# Shaping a minibinder against a sulfurtransferase

The target was a sulfurtransferase from Gammaproteobacteria, possibly a single domain of the full protein.

Target sequence: MTQTAVRNQTSPNHRPLPVDEDGFLIDPTDWNAGMARVMAELDEIGPLGRDHWSIIYYLREHRMTYGAIPPVSQICRTHGMERDAVRRLFGSCRQAWRIAGLPHPGDEALSYMS

The starting design, a 73-residue minibinder: GKKEELKAYLSELFRELLEEYNFDSFFSLPNAEKYIKEFLADENATDDEFEGFIFYIEAMIQEIKAEKEKKQQ

Here is the predicted structure of the unmutated complex.
Amino acid sequence: MTQTAVRNQTSPNHRPLPVDEDGFLIDPTDWNAGMARVMAELDEIGPLGRDHWSIIYYLREHRMTYGAIPPVSQICRTHGMERDAVRRLFGSCRQAWRIAGLPHPGDEALSYMS
Amino acid sequence: GKKEELKAYLSELFRELLEEYNFDSFFSLPNAEKYIKEFLADENATDDEFEGFIFYIEAMIQEIKAEKEKKQQ
Repeated sequence: MTQTAVRNQTSPNHRPLPVDEDGFLIDPTDWNAGMARVMAELDEIGPLGRDHWSIIYYLREHRMTYGAIPPVSQICRTHGMERDAVRRLFGSCRQAWRIAGLPHPGDEALSYMS
Repeated sequence: GKKEELKAYLSELFRELLEEYNFDSFFSLPNAEKYIKEFLADENATDDEFEGFIFYIEAMIQEIKAEKEKKQQ
């Protein structure tokens, strides 16, 4: 089944993203590419291209598989990118995680992302 | 068009992952396989999203190859 364009039946307004106080989606099943684009716009990282999307998909799968944030060096090595590519593309690992629509990682993990 | 070409290429990469590597324990096979099938069915995905997903799958293949080379040493 396609992800319906409107997840929550209501369509009349463009409400702020349903995020918690730290900026992570409250319900990660609500994530879609449009939300990723909105989050990227809010973070002023520009339009999302091939490299952004590849990392977003990597993050989403890694979280679902291991339940943890992958090391930045692993992301970069896997993609054949320079060590600072995630910071260059997203500003920080924290922003990349938020844009990927992953759930709040917990206070301990969050402290490693800042 | 371009999207059909991207879908065909992604399908070939996915077949390679299933046949060559069986999505072993390094990349949780149940989630990756499901996600790939759902993505292939997504009529609303843009070319950039497809190109990014393809790049992601290619990166996964490189990780599997690197792990295979370690085991053979």

The site was mostly helical. Target residues Trp53, Ser54, Tyr57 and Tyr58 formed a largely aromatic patch, bordered by charged Arg37, Arg50 and Glu61 and by Met64, Thr78, His79 and Met81. The starting binder met this surface with its second and third helices.

All structures and binding effects described here were computed, and none was tested experimentally. Each round mutated the best design so far, called the reference, and was judged against it.

## Round 1: Tyr56Phe

The Tyr56Phe variant's predicted binding outperformed that of the starting design, making it the new reference. In binder helix 3, both rings lay against target Ser54, Tyr57, Tyr58 and Glu61, and a backbone hydrogen bond to Ser54 persisted. Binder Phe27 also gained a contact with target Glu61. The tyrosine hydroxyl had no evident partner, so removing it may have spared the cost of burying a polar group.

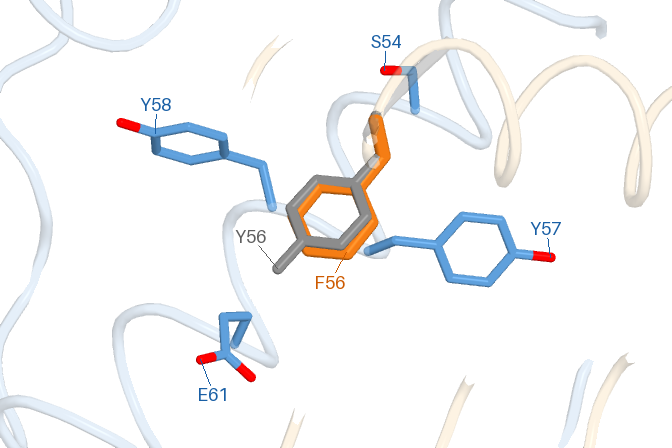
Tyr56Phe, with the old side chain in gray, the new one in orange, and target Ser54, Tyr57, Tyr58 and Glu61 in blue. Each close-up shows one of several predicted models, with close polar atoms joined by dashes; the description keeps to bonds found in a majority of the models.

## Round 2: Phe55Ile

Phe55Ile left the design an about equally good binder in the prediction, and the reference stood. On helix 3, phenylalanine had reached target Arg50, Ser54, His79 and Met81, whereas isoleucine reached only the first two. Binder Phe56 also lost its hold on target Ser54. A new salt bridge between binder Glu51 and target Arg50 may have offset these losses.

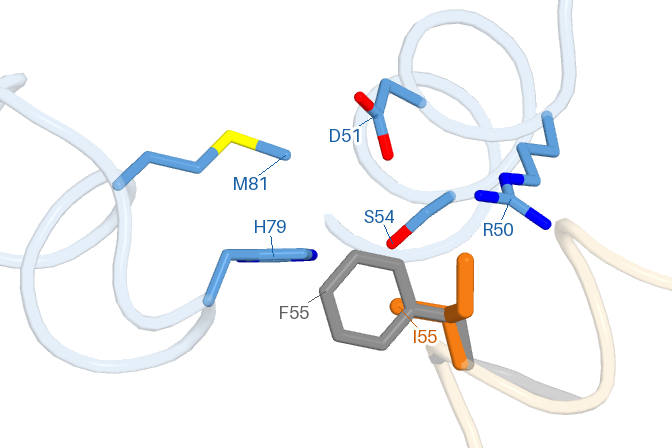
Phe55Ile beside target Arg50, Asp51, Ser54, His79 and Met81.

## Round 3: Ala59Glu

Ala59Glu was predicted to be highly detrimental to binding and was discarded. The alanine, in helix 3, had rested against target Thr78, but with glutamate the binder could not be placed reliably. A longer, charged side chain probably fitted poorly where a methyl group had sufficed.

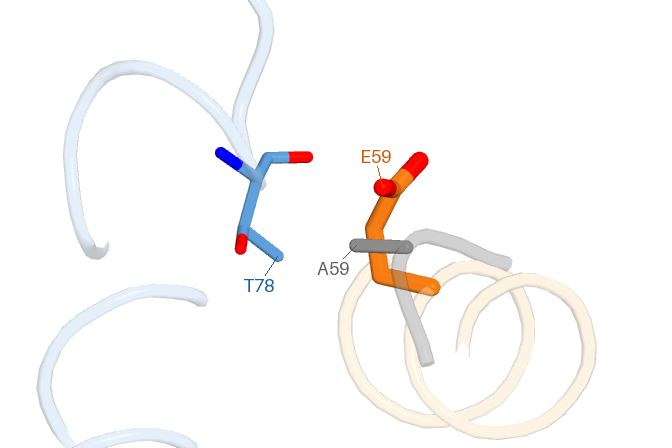
Ala59Glu beside target Thr78.

## Round 4: Glu63Tyr

The Glu63Tyr variant's modeled binding fell far short of the reference, which was retained. In the reference, this helix 3 glutamate only grazed target Tyr58, Gln74 and Thr78, yet the variant had no dependable binding arrangement. A bulky ring may have been hard to accommodate, although such light contacts did not explain the size of the loss.

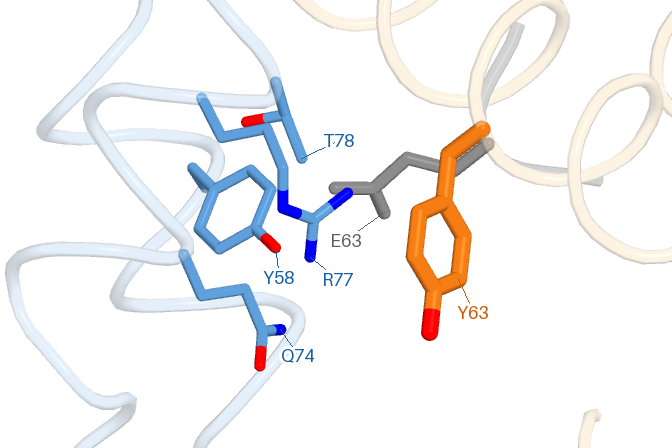
Glu63Tyr, overlaid on the earlier design's pose, with target Tyr58, Gln74, Arg77 and Thr78.

## Round 5: Glu49Asp and Phe56Tyr

Together, Glu49Asp and Phe56Tyr made a much weaker predicted binder, and neither helix 3 mutation was kept. Like glutamate, Asp49 formed a salt bridge with target Arg37 and leaned on target Trp53, to which it added a hydrogen bond. Tyr56 stayed against target Ser54, Tyr57 and Tyr58 but lost the Glu61 contact and the backbone hydrogen bond to Ser54. Binder Tyr35 gained packing with target Tyr57 and a hydrogen bond to target Arg60.

New hydrogen bonds thus did not guarantee a better design. Undoing round 1 plausibly contributed, but the effect of the shorter aspartate was not isolated.

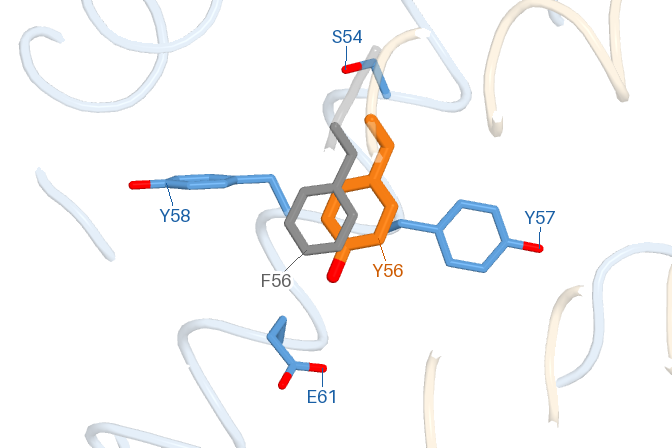
Phe56Tyr among target Ser54, Tyr57, Tyr58 and Glu61.

## Round 6: Asn31Met and Glu63Lys

Asn31Met with Glu63Lys was expected to harm binding severely, so the pair was dropped. Asn31, in binder helix 2, had brushed target Glu61 and Met64, and binder Glu63 had been just as lightly engaged. No trustworthy complex emerged, leaving it unclear whether the lost amide, the charge reversal or both were responsible.

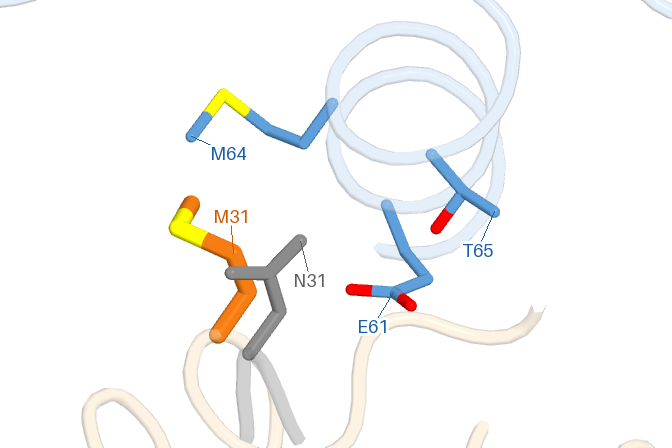
Asn31Met, overlaid on the earlier design's pose, with target Glu61, Met64 and Thr65.

## Round 7: Glu63Ser

The Glu63Ser variant underperformed the reference in computed binding and was set aside. Glutamate had skimmed target Tyr58, Gln74 and Thr78, while serine made no lasting contact. Because a small replacement and a large one both fared worse, glutamate's reach or negative charge may have mattered here.

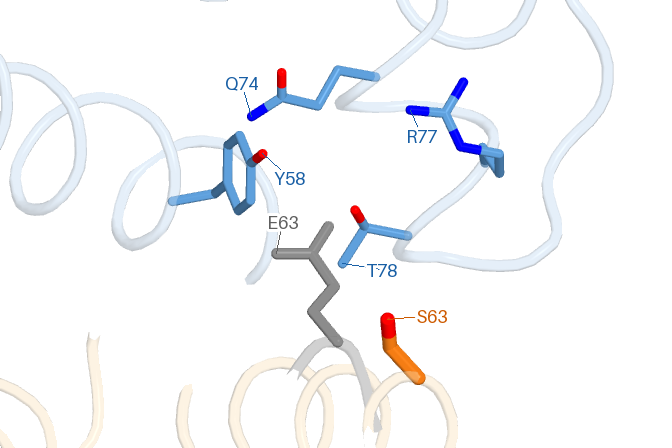
Glu63Ser with target Tyr58, Gln74, Arg77 and Thr78.

## Round 8: Phe55Gln

Phe55Gln left predicted binding about as strong as before, and the reference was unchanged. Glutamine remained against target Arg50 and Ser54, gave up His79 and Met81, and formed hydrogen bonds to target Arg50 and Asp51. Binder Phe56 lost its packing against target Ser54. Polar bonds apparently compensated for the missing ring, which, together with round 2, suggested a tolerant position.

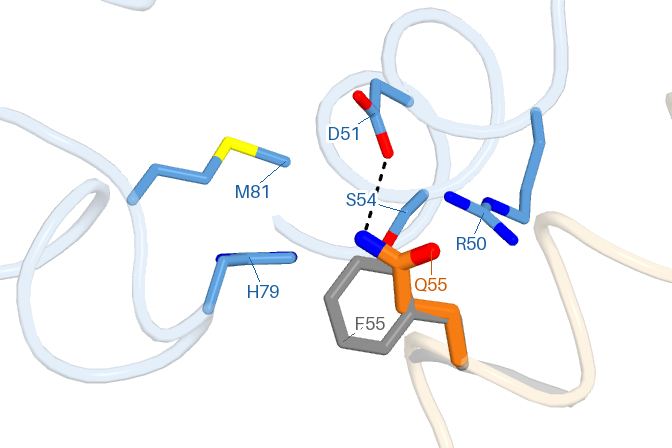
Phe55Gln beside target Arg50, Asp51, Ser54, His79 and Met81.

## Round 9: Gly52Val

Gly52Val was modeled as very damaging to binding and was rejected. This helix 3 glycine had lain just within reach of target Arg50, Trp53, Ser54 and Tyr57, and with valine the binder found no convincing placement. Having no side chain probably let the helix approach closely, leaving too little room for a branched residue.

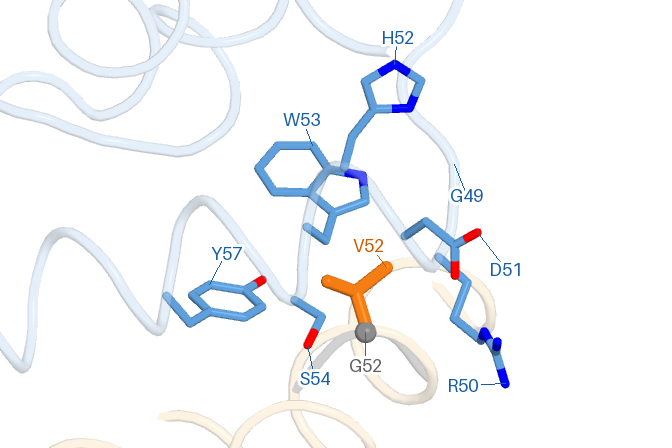
Gly52Val, overlaid on the earlier design's pose, with target residues including Arg50, Trp53, Ser54 and Tyr57.

## Round 10: Phe26Tyr

The Phe26Tyr variant's predicted binding trailed the reference, so phenylalanine stayed. From a binder loop, Phe26 had pressed against target Tyr66 and shared a backbone hydrogen bond with it. Tyrosine held no consistent contact with the target. The added hydroxyl may have favored a more solvent-exposed arrangement of the loop.

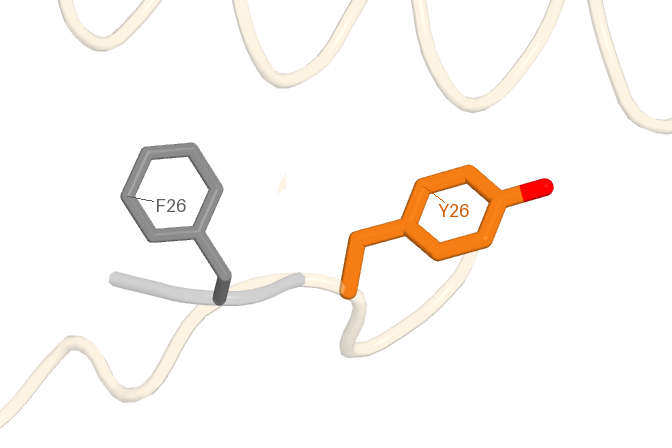
Phe26Tyr, with the old binder overlaid on the new pose and no target residue near enough to draw.

## Round 11: Ala59Arg

Ala59Arg produced a weaker binder in the model and was not kept. Arginine still touched target Thr78, and binder Tyr35 gained a hydrogen bond to target Arg60. However, binder Phe55 lost target Met81, and binder Phe56 lost both its packing and its backbone hydrogen bond with target Ser54. Taken with round 3, this suggested that long side chains of either charge disturbed the seating of helix 3.

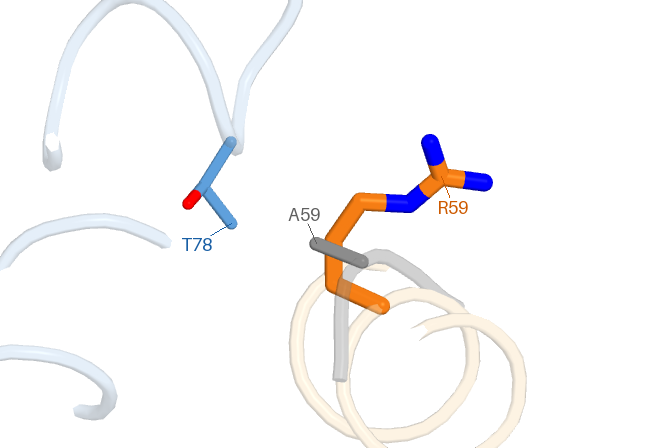
Ala59Arg beside target Thr78.

## Round 12: Glu49Ile and Glu63Ile

Glu49Ile with Glu63Ile was predicted to be strongly detrimental, and the reference remained. The variant's position on the target was uncertain. Isoleucine could not reproduce the salt bridge from binder Glu49 to target Arg37, a plausible cost. However, replacing binder Glu63 alone had already been unfavorable, so neither mutation could be singled out.

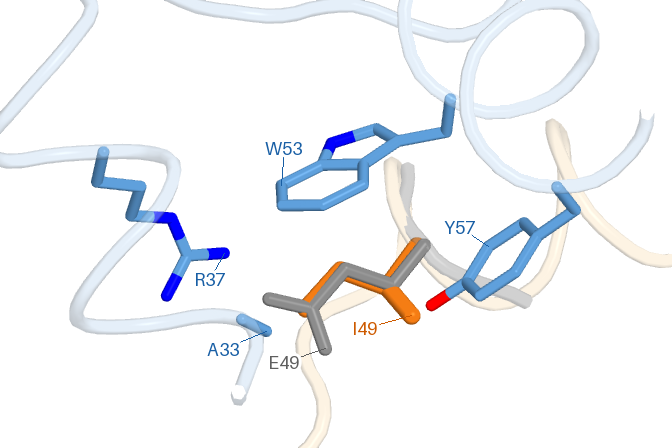
Glu49Ile with target Ala33, Arg37, Trp53 and Tyr57.

## Round 13: Tyr35Leu and Asp48Glu

The variant with Tyr35Leu and Asp48Glu surpassed the reference in predicted binding and replaced it. In binder helix 2, Tyr35 had lightly touched target Glu61 and Met64, while leucine grazed only Glu61. In helix 3, aspartate and glutamate at position 48 both sat against target Gly49. These nearly unchanged contacts did not explain the gain. Both new residues generally favor helices more than those they replaced, which may have helped, but neither mutation was tested alone.

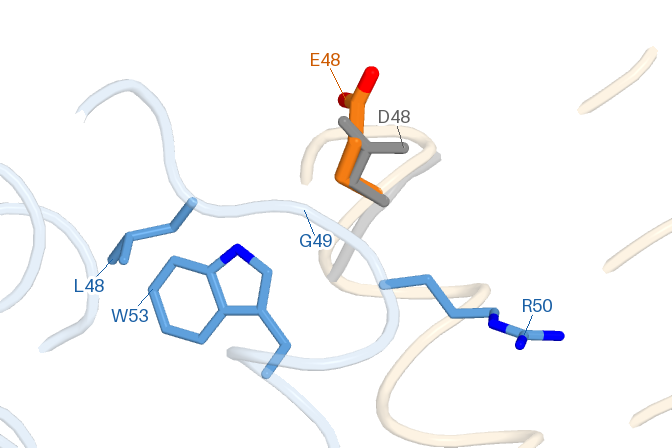
Asp48Glu near target Leu48, Gly49, Arg50 and Trp53.

## Round 14: Glu48Lys

Glu48Lys left the design a stronger predicted binder, and it became the reference. Glutamate had rested on target Gly49, whereas lysine only skirted target Leu48, Arg50 and Trp53. Elsewhere, binder Phe26 gained target Gln74, and target Thr65 received packing from binder Ser28 and a hydrogen bond from binder Asn31. Target Glu61 lost its contact with binder Phe27 and a backbone hydrogen bond with binder Ser28.

Lysine formed no salt bridge with the target, so the benefit may have been indirect, arising from a shift in how the loop and helix 2 met the surface.

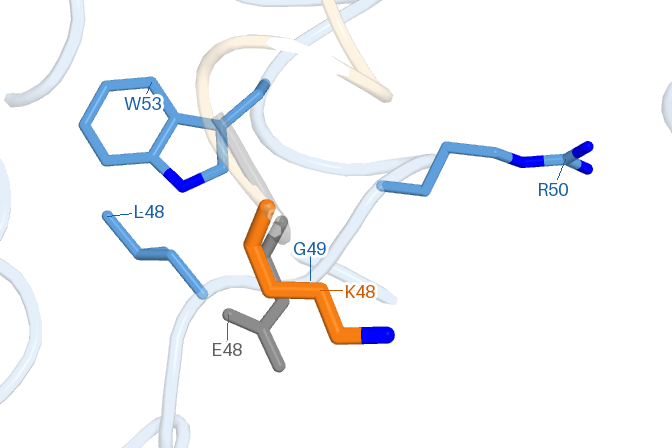
Glu48Lys near target Leu48, Gly49, Arg50 and Trp53.

## Round 15: Glu67Leu

Glu67Leu was computed to be very harmful to binding and was discarded. This helix 3 glutamate had no persistent target contact, yet the variant yielded no reliable complex. The interface contacts offered no explanation, although an effect on the binder's own fold or charge balance was possible.

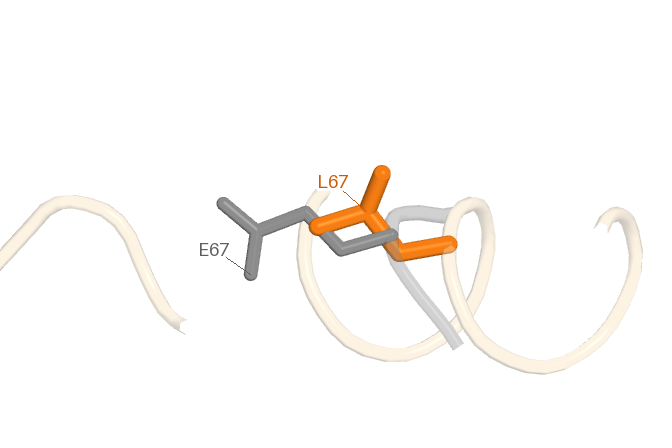
Glu67Leu, overlaid on the earlier design's pose, with no target residue near enough to draw.

## Round 16: Phe26Pro and Glu49Met

With Phe26Pro and Glu49Met, expected binding fell far below the reference, and both were dropped. Binder Phe26 had nestled against target His62, Tyr66 and Gln74, with a backbone hydrogen bond to Tyr66. Binder Glu49 had contacted target Ala33 and Trp53, paired with Arg37 and made a backbone hydrogen bond to Tyr57.

The variant could not be positioned with confidence. Proline removed an aromatic ring and constrained the loop, while methionine removed a charge, and either could have caused the loss.

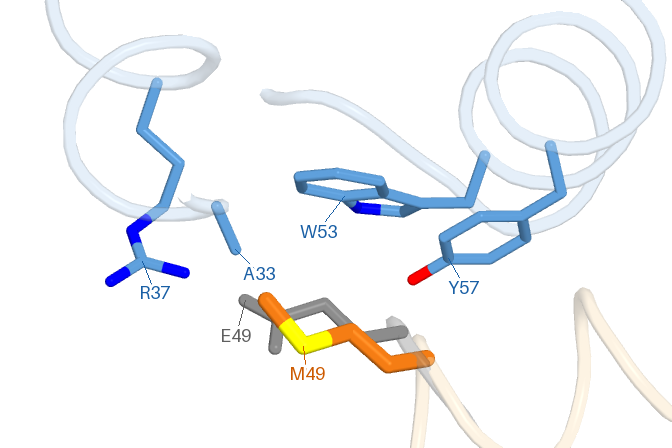
Glu49Met, overlaid on the earlier design's pose, with target Ala33, Arg37, Trp53 and Tyr57.

## Round 17: Glu49Tyr and Phe55Ala

Glu49Tyr and Phe55Ala gave a far weaker predicted binder, and the reference held. No well-defined complex was obtained. Tyrosine lacked the charge to pair with target Arg37, and alanine was presumably too short to span target Arg50, Ser54, His79 and Met81 as phenylalanine had. The two effects could not be separated.

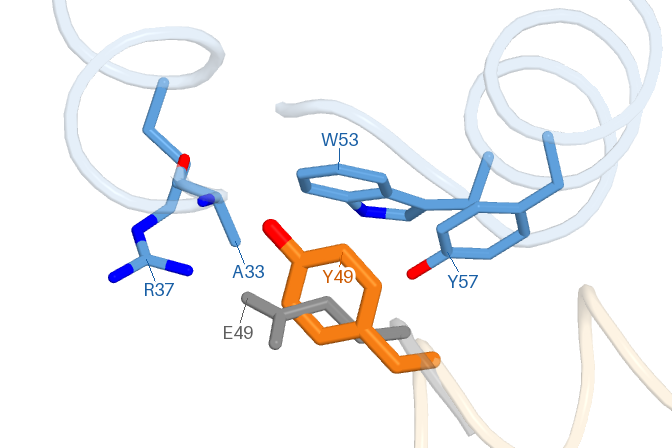
Glu49Tyr, overlaid on the earlier design's pose, with target Ala33, Arg37, Trp53 and Tyr57.

## The final design

The best design came from round 14 and differed from the start by Tyr35Leu, Asp48Lys and Tyr56Phe. Its predicted binding was far better than the starting design's, and its interface was modeled with confidence.

Final sequence: GKKEELKAYLSELFRELLEEYNFDSFFSLPNAEKLIKEFLADENATDKEFEGFIFFIEAMIQEIKAEKEKKQQ

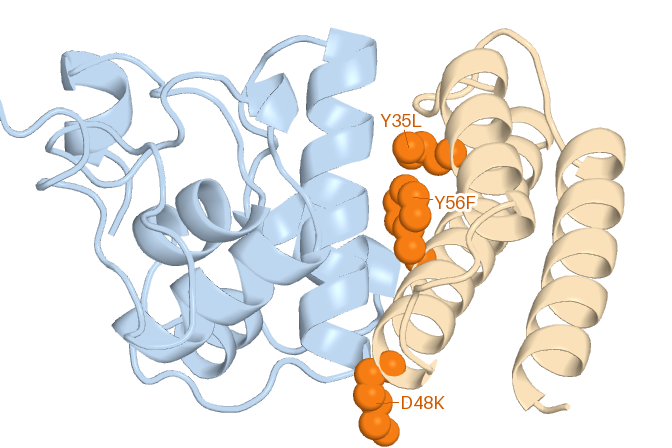
The final complex, with the target in pale blue, the binder in pale orange, and the side chains changed by Tyr35Leu, Asp48Lys and Tyr56Phe as orange spheres.

## What this target wants from a binder

The predictions favored nonpolar rings over the target's aromatic patch. Binder Phe39, Phe53 and Phe56 gathered around target Tyr57, binder Phe27 met target Tyr58, and binder Phe26 covered target His62, Tyr66 and Gln74. Phenylalanine was preferred to tyrosine at both 26 and 56.

Along binder helix 3, they favored very small residues, Gly52 and Ala59, and a glutamate at 49 to pair with target Arg37, although that position was only ever changed alongside another. Binder position 55 accepted phenylalanine, isoleucine or glutamine about equally. Lysine was preferred to glutamate at 48, while Leu35, which finally lay against target Glu61 and Met64, was supported only as part of a pair.

The predictions argued against enlarging binder positions 52 and 59, adding hydroxyls to the rings at 26 and 56, and making the tested substitutions of Glu63 and Glu67, even though those glutamates made little or no contact with the target in the reference.